User: A tryptophan sits amid the helices and loops of this site on NuoE, a subunit of bacterial NADH-quinone oxidoreductase. How does a 90-residue minibinder meet it?

Target: MEIKFDENELKRVEEIKAKYPQTQAALMGVLWLAQKKFGWISKEVIEYVAKLLDLPPSHVDGVVSFYTMYFKKPMGKYHIQVCTNVSCMLRGGEEIYHHLCESLGIKNGEVTPDGLFSIEEVECMGACGGAPMIAINEDYYENLDIPLVDQLLEKLKNGNGTSL

Starting binder: MWRLIRMLRRLAKQFPDDDARDKVYEAANEVEEALKNGDLDEAEEKVEELLEEVSDGDNPIFGNLSEEQREQLLFVLEMMLFMLDEKRHH

The predicted pose of the binder on its target:
């Protein structure tokens, strides 16, 4: 995929710049749009966004590296984050993680061969009351069990999105 | 938004002041609860309340944050508002 925004996306960039006149705030939204379009923030994306916003590439790289919502490596179309904090593990989070890995045939940090799924183990900093839980892209799924996970995966494999 | 809430807590963990950390943890919990209830307006309100407190130069709770810590906290909070606005329009 060529690293370029189309005309509609550039219009959105200008709206973000107008709403967030400080450069750092505009950078946050433009990087998010880039990640949604390109899947992750590659070196080429960093250079493109830096040029678009008239910022040093090293500054943009620093932001991408520090803020964990930006992906620095290829992810699946559906990136699954699994909470494996001790509290989540006590409520079955490890079983959910192992089931996902077995069902998808990948491990932490890997992407399925068809590019559809990726898995990441994450720590939760306190509010694990909804464990076992996962996030798929931007959507939370709490109080999971194996049948519900299988239902989610089947729906995503069939192209129905994350809505249950 | 899970990533942003997690990032908010990770930033607060590094704060030198327990009061600032605890304030951010409380806001993070309130935002998370609002999102679980599907209440985007409540979630936005809680993020805006914290953003205003952090931005207020006279607020003593956040007075001991370094400039870098303050900028990082503001970045995450503004990103949370950006994402909430995006959810409403999609």
């Amino acid at each position: 995929m060529e690293i370029k925004f189309d005309e509609n996306e550039l219009k959105r960039v200008e709206e973000i710049k107008a709403k967030y006149p400080q450069t750092q705030a505009a950078l946050m939204g433009v990087l998010w749009l880039a990640q949604k379009k390109f899947g992750w923030i590659s070196k080429e994306v960093i250079e493109y966004v830096a040029k678009l916003l008239d910022l040093p590439p090293s500054h943009v790289d620093g932001v991408v590296s520090f803020y964990t919502m930006y992906f620095k490596k290829p992810m699946g179309k559906y990136h699954i984050q699994v909470c494996t904090n001790v509290s989540c593990m006590l409520r079955g989070g490890e079983e959910i993680y192992h089931h996902l890995c077995e069902s998808l045939g990948i491990k932490n940090g890997e992407v399925t061969p068809d590019g559809l799924f990726s898995i990441e183990e994450v720590e939760c900093m306190g509010a694990c009351g909804g464990a076992p839980m996962i996030a798929i892209n931007e959507d939370y799924y709490e109080n999971l069990d194996i049948p519900l996970v299988d239902q989610l995966l089947e729906k995503l494999k069939n192209g129905n999105g994350t809505s249950l | 938004m899970w990533r942003l809430i997690r990032m908010l807590r990770r930033l607060a963990k590094q704060f030198p002041d327990d009061d600032a950390r605890d304030k951010v943890y409380e806001a993070a919990n309130e935002v998370e609860e609002a999102l679980k209830n599907g209440d985007l307006d409540e979630a936005e309100e809680k993020v805006e309340e914290l953003l205003e407190e952090v931005s207020d130069g006279d607020n003593p709770i956040f007075g001991n944050l370094s400039e870098e810590q303050r900028e990082q906290l503001l970045f995450v909070l503004e990103m949370m508002l950006f994402m909430l606005d995006e959810k409403r329009h999609h």

Model: Binder helix 4 lies across that tryptophan, target W32, while helix 1 runs past target F66, M69 and neighboring strands. All structures and binding effects here are computed, and only experiments could confirm them.

User: Is binding impaired by M7F in the binder?

Model: Not at all; predicted binding improves, and this candidate becomes the baseline. On helix 1, phenylalanine keeps methionine's contacts with target F66 and Y67 and adds T68. A ring plausibly suits these aromatic neighbors, though the whole pose also shifts.

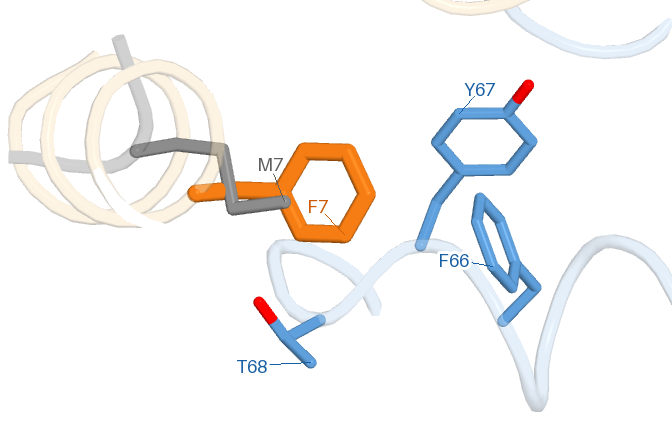
M7F beside target F66, Y67 and T68, with the old side chain gray, the new one orange and target residues blue. The close-ups each come from a single predicted structure, whose polar contacts are dashed; a bond that most other predictions lack is treated as absent in the text.

User: Is the R3E, Q72N candidate worse than the baseline?

Model: Yes, it is predicted to be worse. Binder R3, on helix 1, forms a salt bridge with target E120, hydrogen-bonds to the T68 backbone and rests against M69 and F71. Glutamate keeps only M69 and may repel E120. Binder N72 gains a hydrogen bond to target Y67, but the pair is dropped.

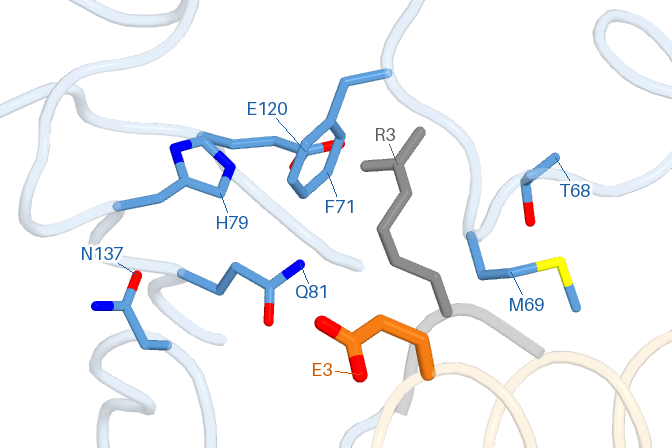
R3E with target T68, M69, F71 and E120.

User: Identify the impact of F7I, R10N and F82Y on binding strength.

Model: Predicted strength falls sharply, and the binder has no reliable placement. The substitutions remove the ring at binder position 7 and add a hydroxyl to F82, which nestles among target I16, G29, W32 and L33. Either could hurt; binder R10 only grazes target T68.

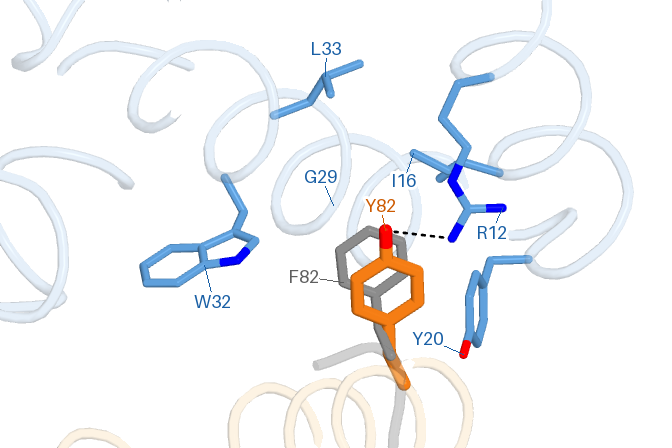
F82Y with target I16, G29, W32 and L33.

User: Which direction does affinity move with F7K, F82I and M83G?

Model: Steeply downward in the prediction, with no dependable pose. Lysine brings charge to a hydrophobic contact, while glycine removes the side chain touching target W32 and may loosen helix 4. The three effects cannot be separated here.

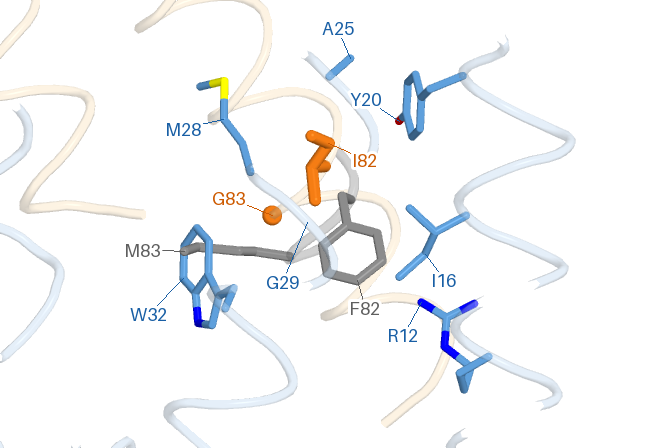
F82I and M83G with target I16, G29 and W32.

User: How would E78G, F82H and D85M change the interaction?

Model: They are expected to weaken it greatly, leaving the pose uncertain. In the baseline, binder E78 touches target Y20 and binder D85 pairs with target R12. Losing those side chains, or putting polar histidine in a greasy pocket, could be responsible.

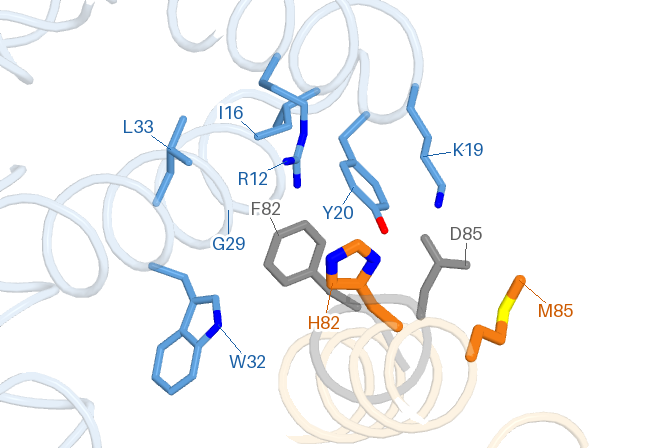
F82H and D85M with target R12, I16, W32 and L33.

User: Does the R3Y, E86P candidate enhance binding?

Model: No, modelled binding is much reduced, and no convincing complex emerges. Tyrosine cannot replace the salt bridge to target E120. Proline cannot pair with target R12 and K36 as binder E86 does, and may distort helix 4.

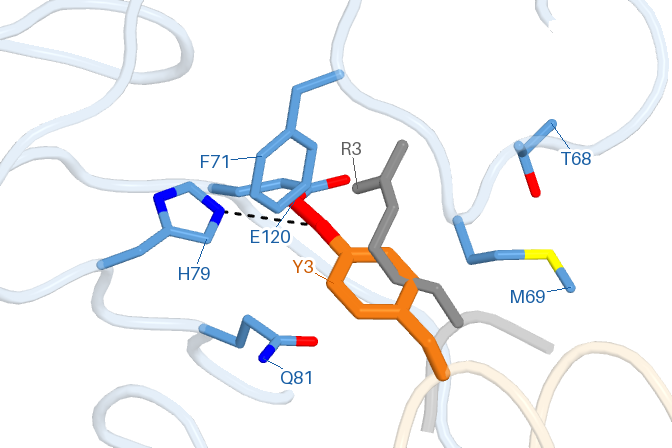
R3Y with target T68, M69, F71 and E120.

User: Is binding impaired by M79I?

Model: Yes, the prediction has it impaired. Binder M79, on helix 4, reaches target M28 and W32; isoleucine touches only M28. Its branching close to the backbone may fit this helical position poorly.

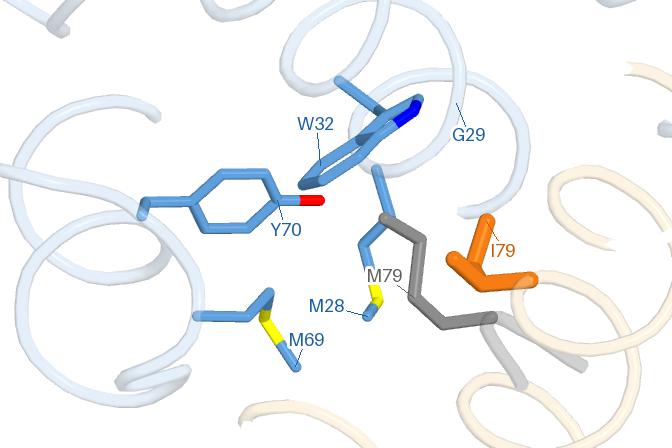
M79I with target M28, W32 and M69.

User: Is the R6H, D85Q, E86Y candidate worse than the baseline?

Model: Yes, far worse by prediction. Binder R6 bonds to target Q81 and E120, whereas histidine contacts E123 and C124. Binder Q85 and Y86 give up salt bridges to target R12, and Y86 to K36 too. Tyrosine's new packing against target W32 apparently cannot offset so many lost charge pairs.

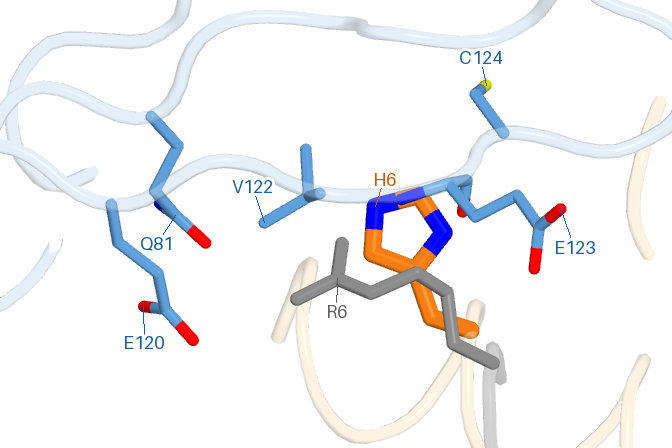
R6H with target Q81, E120, E123 and C124.

User: Identify the impact of M79Y on binding strength.

Model: Computed strength decreases. Tyrosine keeps target M28 and W32, adds M69 and hydrogen-bonds to Y70. However, binder F82 loses target L33, and binder D85 and E86 each lose a salt bridge, suggesting that the bulky ring displaces the end of helix 4.

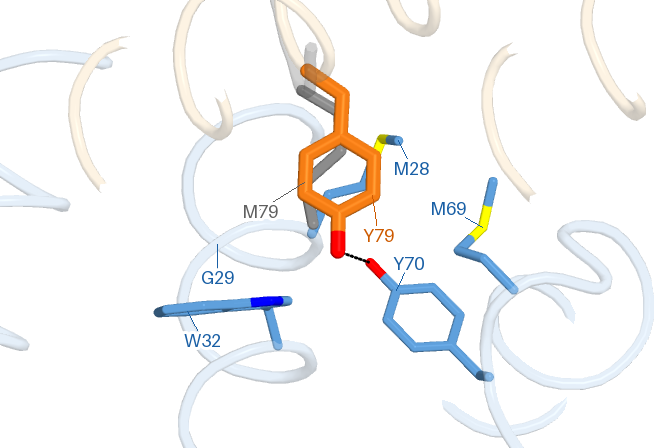
M79Y with target M28, W32, M69 and Y70.

User: Which direction does affinity move with F82I alone?

Model: Predicted affinity stays about level, so the baseline stands. Isoleucine keeps target I16 and G29, trading W32 and L33 for Y20 and A25. This pocket seems to accept a nonaromatic hydrophobe, which points to F7K or M83G in the earlier triple.

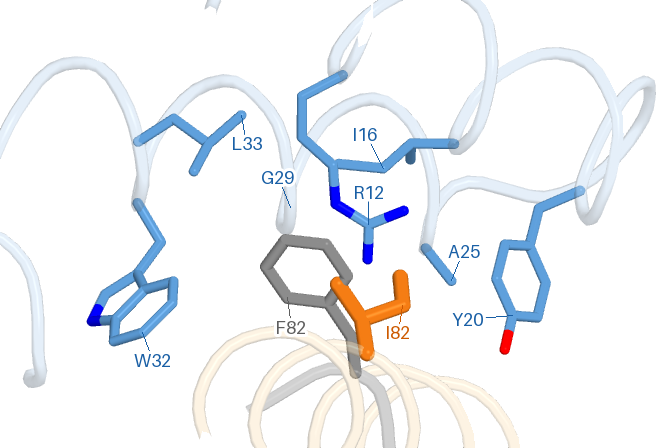
F82I with target I16, Y20, A25, G29 and W32.

User: How would R3N and V76Y change the interaction?

Model: They would weaken the modelled interaction. Asparagine exchanges arginine's contacts for a hydrogen bond to target Q81, while binder Y76 touches target Y67 just as valine does. The pose shifts, and binder F7 leaves target F66 and Y67. Either lost anchoring or added bulk could explain that.

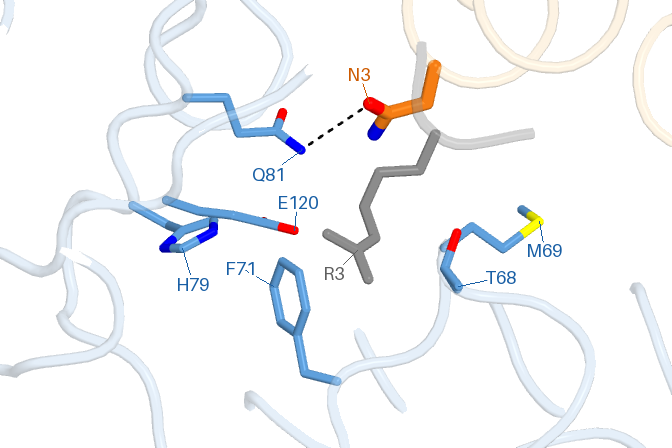
R3N with target M69, Q81 and E120.

User: Does the F75M, M79L candidate enhance binding?

Model: Yes, predicted binding is enhanced, making this the baseline. On helix 4, binder M75 retains the ring's contacts with target Q24, A25 and M28. Binder L79 keeps target M28 and swaps W32 for M69, so touching W32 from here seems dispensable. These aliphatic side chains may settle better together, but neither is tested alone.

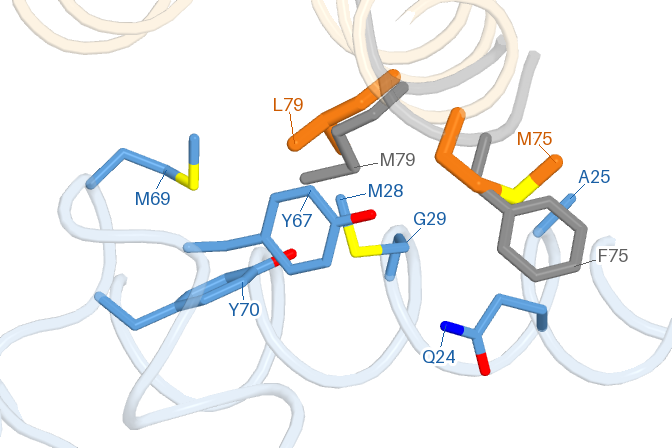
F75M and M79L with target Q24, A25, M28 and M69.

User: Is binding impaired by R3H, R9Q and E86D?

Model: Yes, it is predicted to suffer. Histidine retains only target M69 from arginine's network. Binder R9 has little contact to lose, and binder D86 still pairs with target R12 while adding K36. That leaves R3H the likeliest cause.

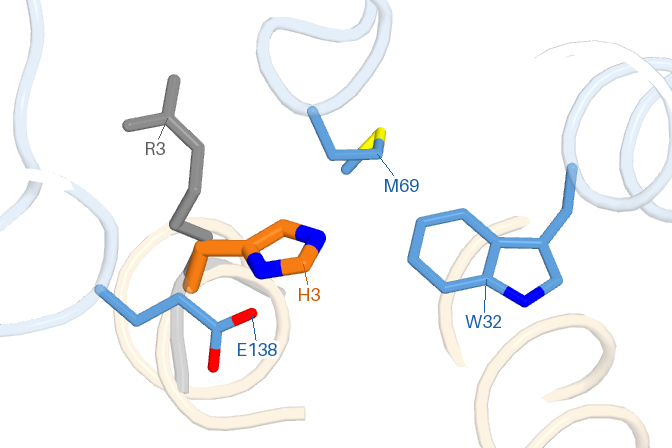
R3H with target W32, M69 and E138, the old binder overlaid on the new pose.

User: Is the W2F, M83L candidate worse than the baseline?

Model: Yes, its computed binding is weaker. Binder W2 hydrogen-bonds to the backbone of target E138 and leans on Y140. Phenylalanine touches target A135 and Y140 but lacks the ring NH. Binder L83 still meets target W32, so the smaller ring may be the cost, though leucine could contribute.

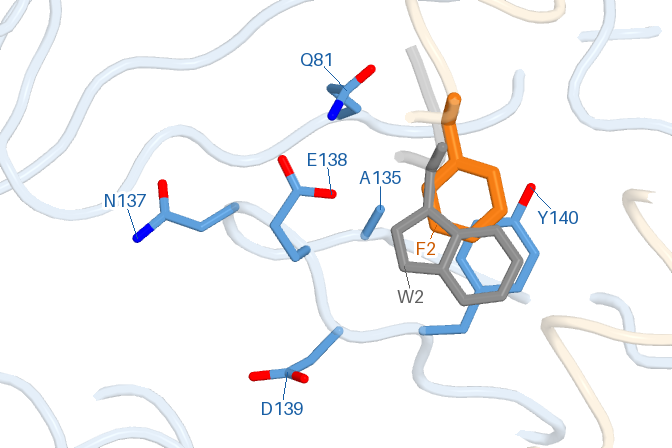
W2F with target A135, E138 and Y140.

User: Identify the impact of L4T, E32M and Q72E on binding strength.

Model: Predicted strength increases, and all three enter the baseline. On helix 2, binder E32 only brushes target A127, whereas methionine packs against M125, a plausible hydrophobic gain. Binder T4 and E72 keep their predecessors' contacts with target M69 and F66, respectively. Binder R6 regains its salt bridge to target E120, while binder W2 loses its hydrogen bond. No single substitution can be credited.

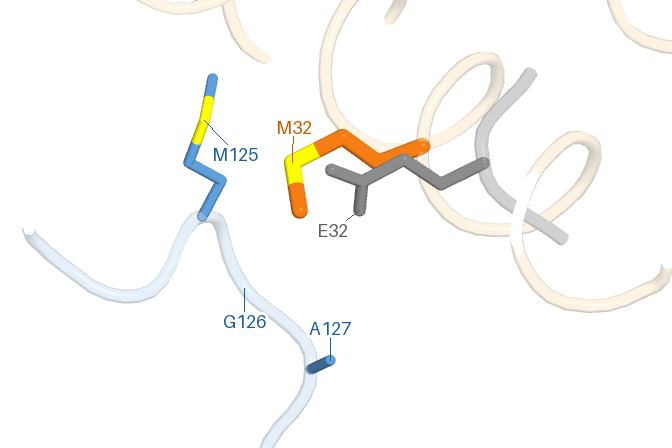
E32M with target M125, G126 and A127.

User: Which direction does affinity move with R10M?

Model: Essentially nowhere in the prediction, so arginine stays. Binder R10 only skims target T68, and methionine finds no lasting partner, consistent with a peripheral position.

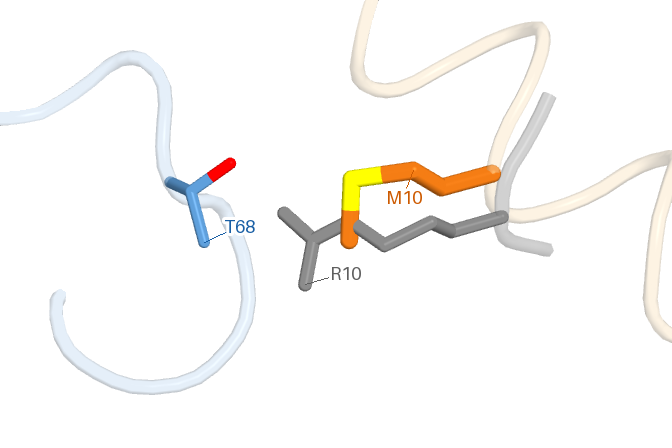
R10M with target T68.

User: Which design comes out best overall?

Model: The one carrying L4T, M7F, E32M, Q72E, F75M and M79L. It is predicted to bind far better than the start, with a confidently modelled interface.

Final binder: MWRTIRFLRRLAKQFPDDDARDKVYEAANEVMEALKNGDLDEAEEKVEELLEEVSDGDNPIFGNLSEEQREELLMVLELMLFMLDEKRHH

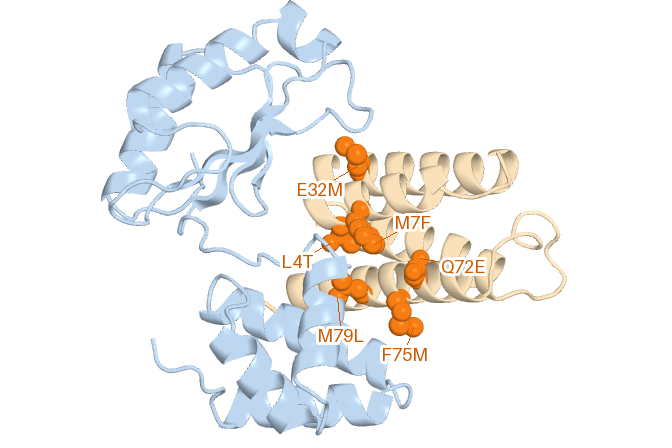
The final complex, with the target pale blue, the binder pale orange and side chains that differ from the start as orange spheres.

User: What does this target want from a binder?

Model: The predictions favor a hydrophobic center bordered by charge pairs. On binder helix 1, that means phenylalanine at 7 against target F66, Y67 and M69, probably tryptophan at 2 against target Y140, and arginines at 3 and 6 facing target E120. On helix 2, methionine at 32 can reach target M125.

On helix 4, they favor methionine at 75 together with leucine at 79, near target A25 and M28. Binder position 82 takes phenylalanine or isoleucine, methionine at 83 covers target W32, and an acidic residue at 86 pairs with target R12.

They disfavor isoleucine or tyrosine at binder position 79. Replacing the arginines at 3 and 6, making 7 or 82 polar, or putting glycine or proline into helix 4 also looks costly, although that evidence comes only from combined substitutions.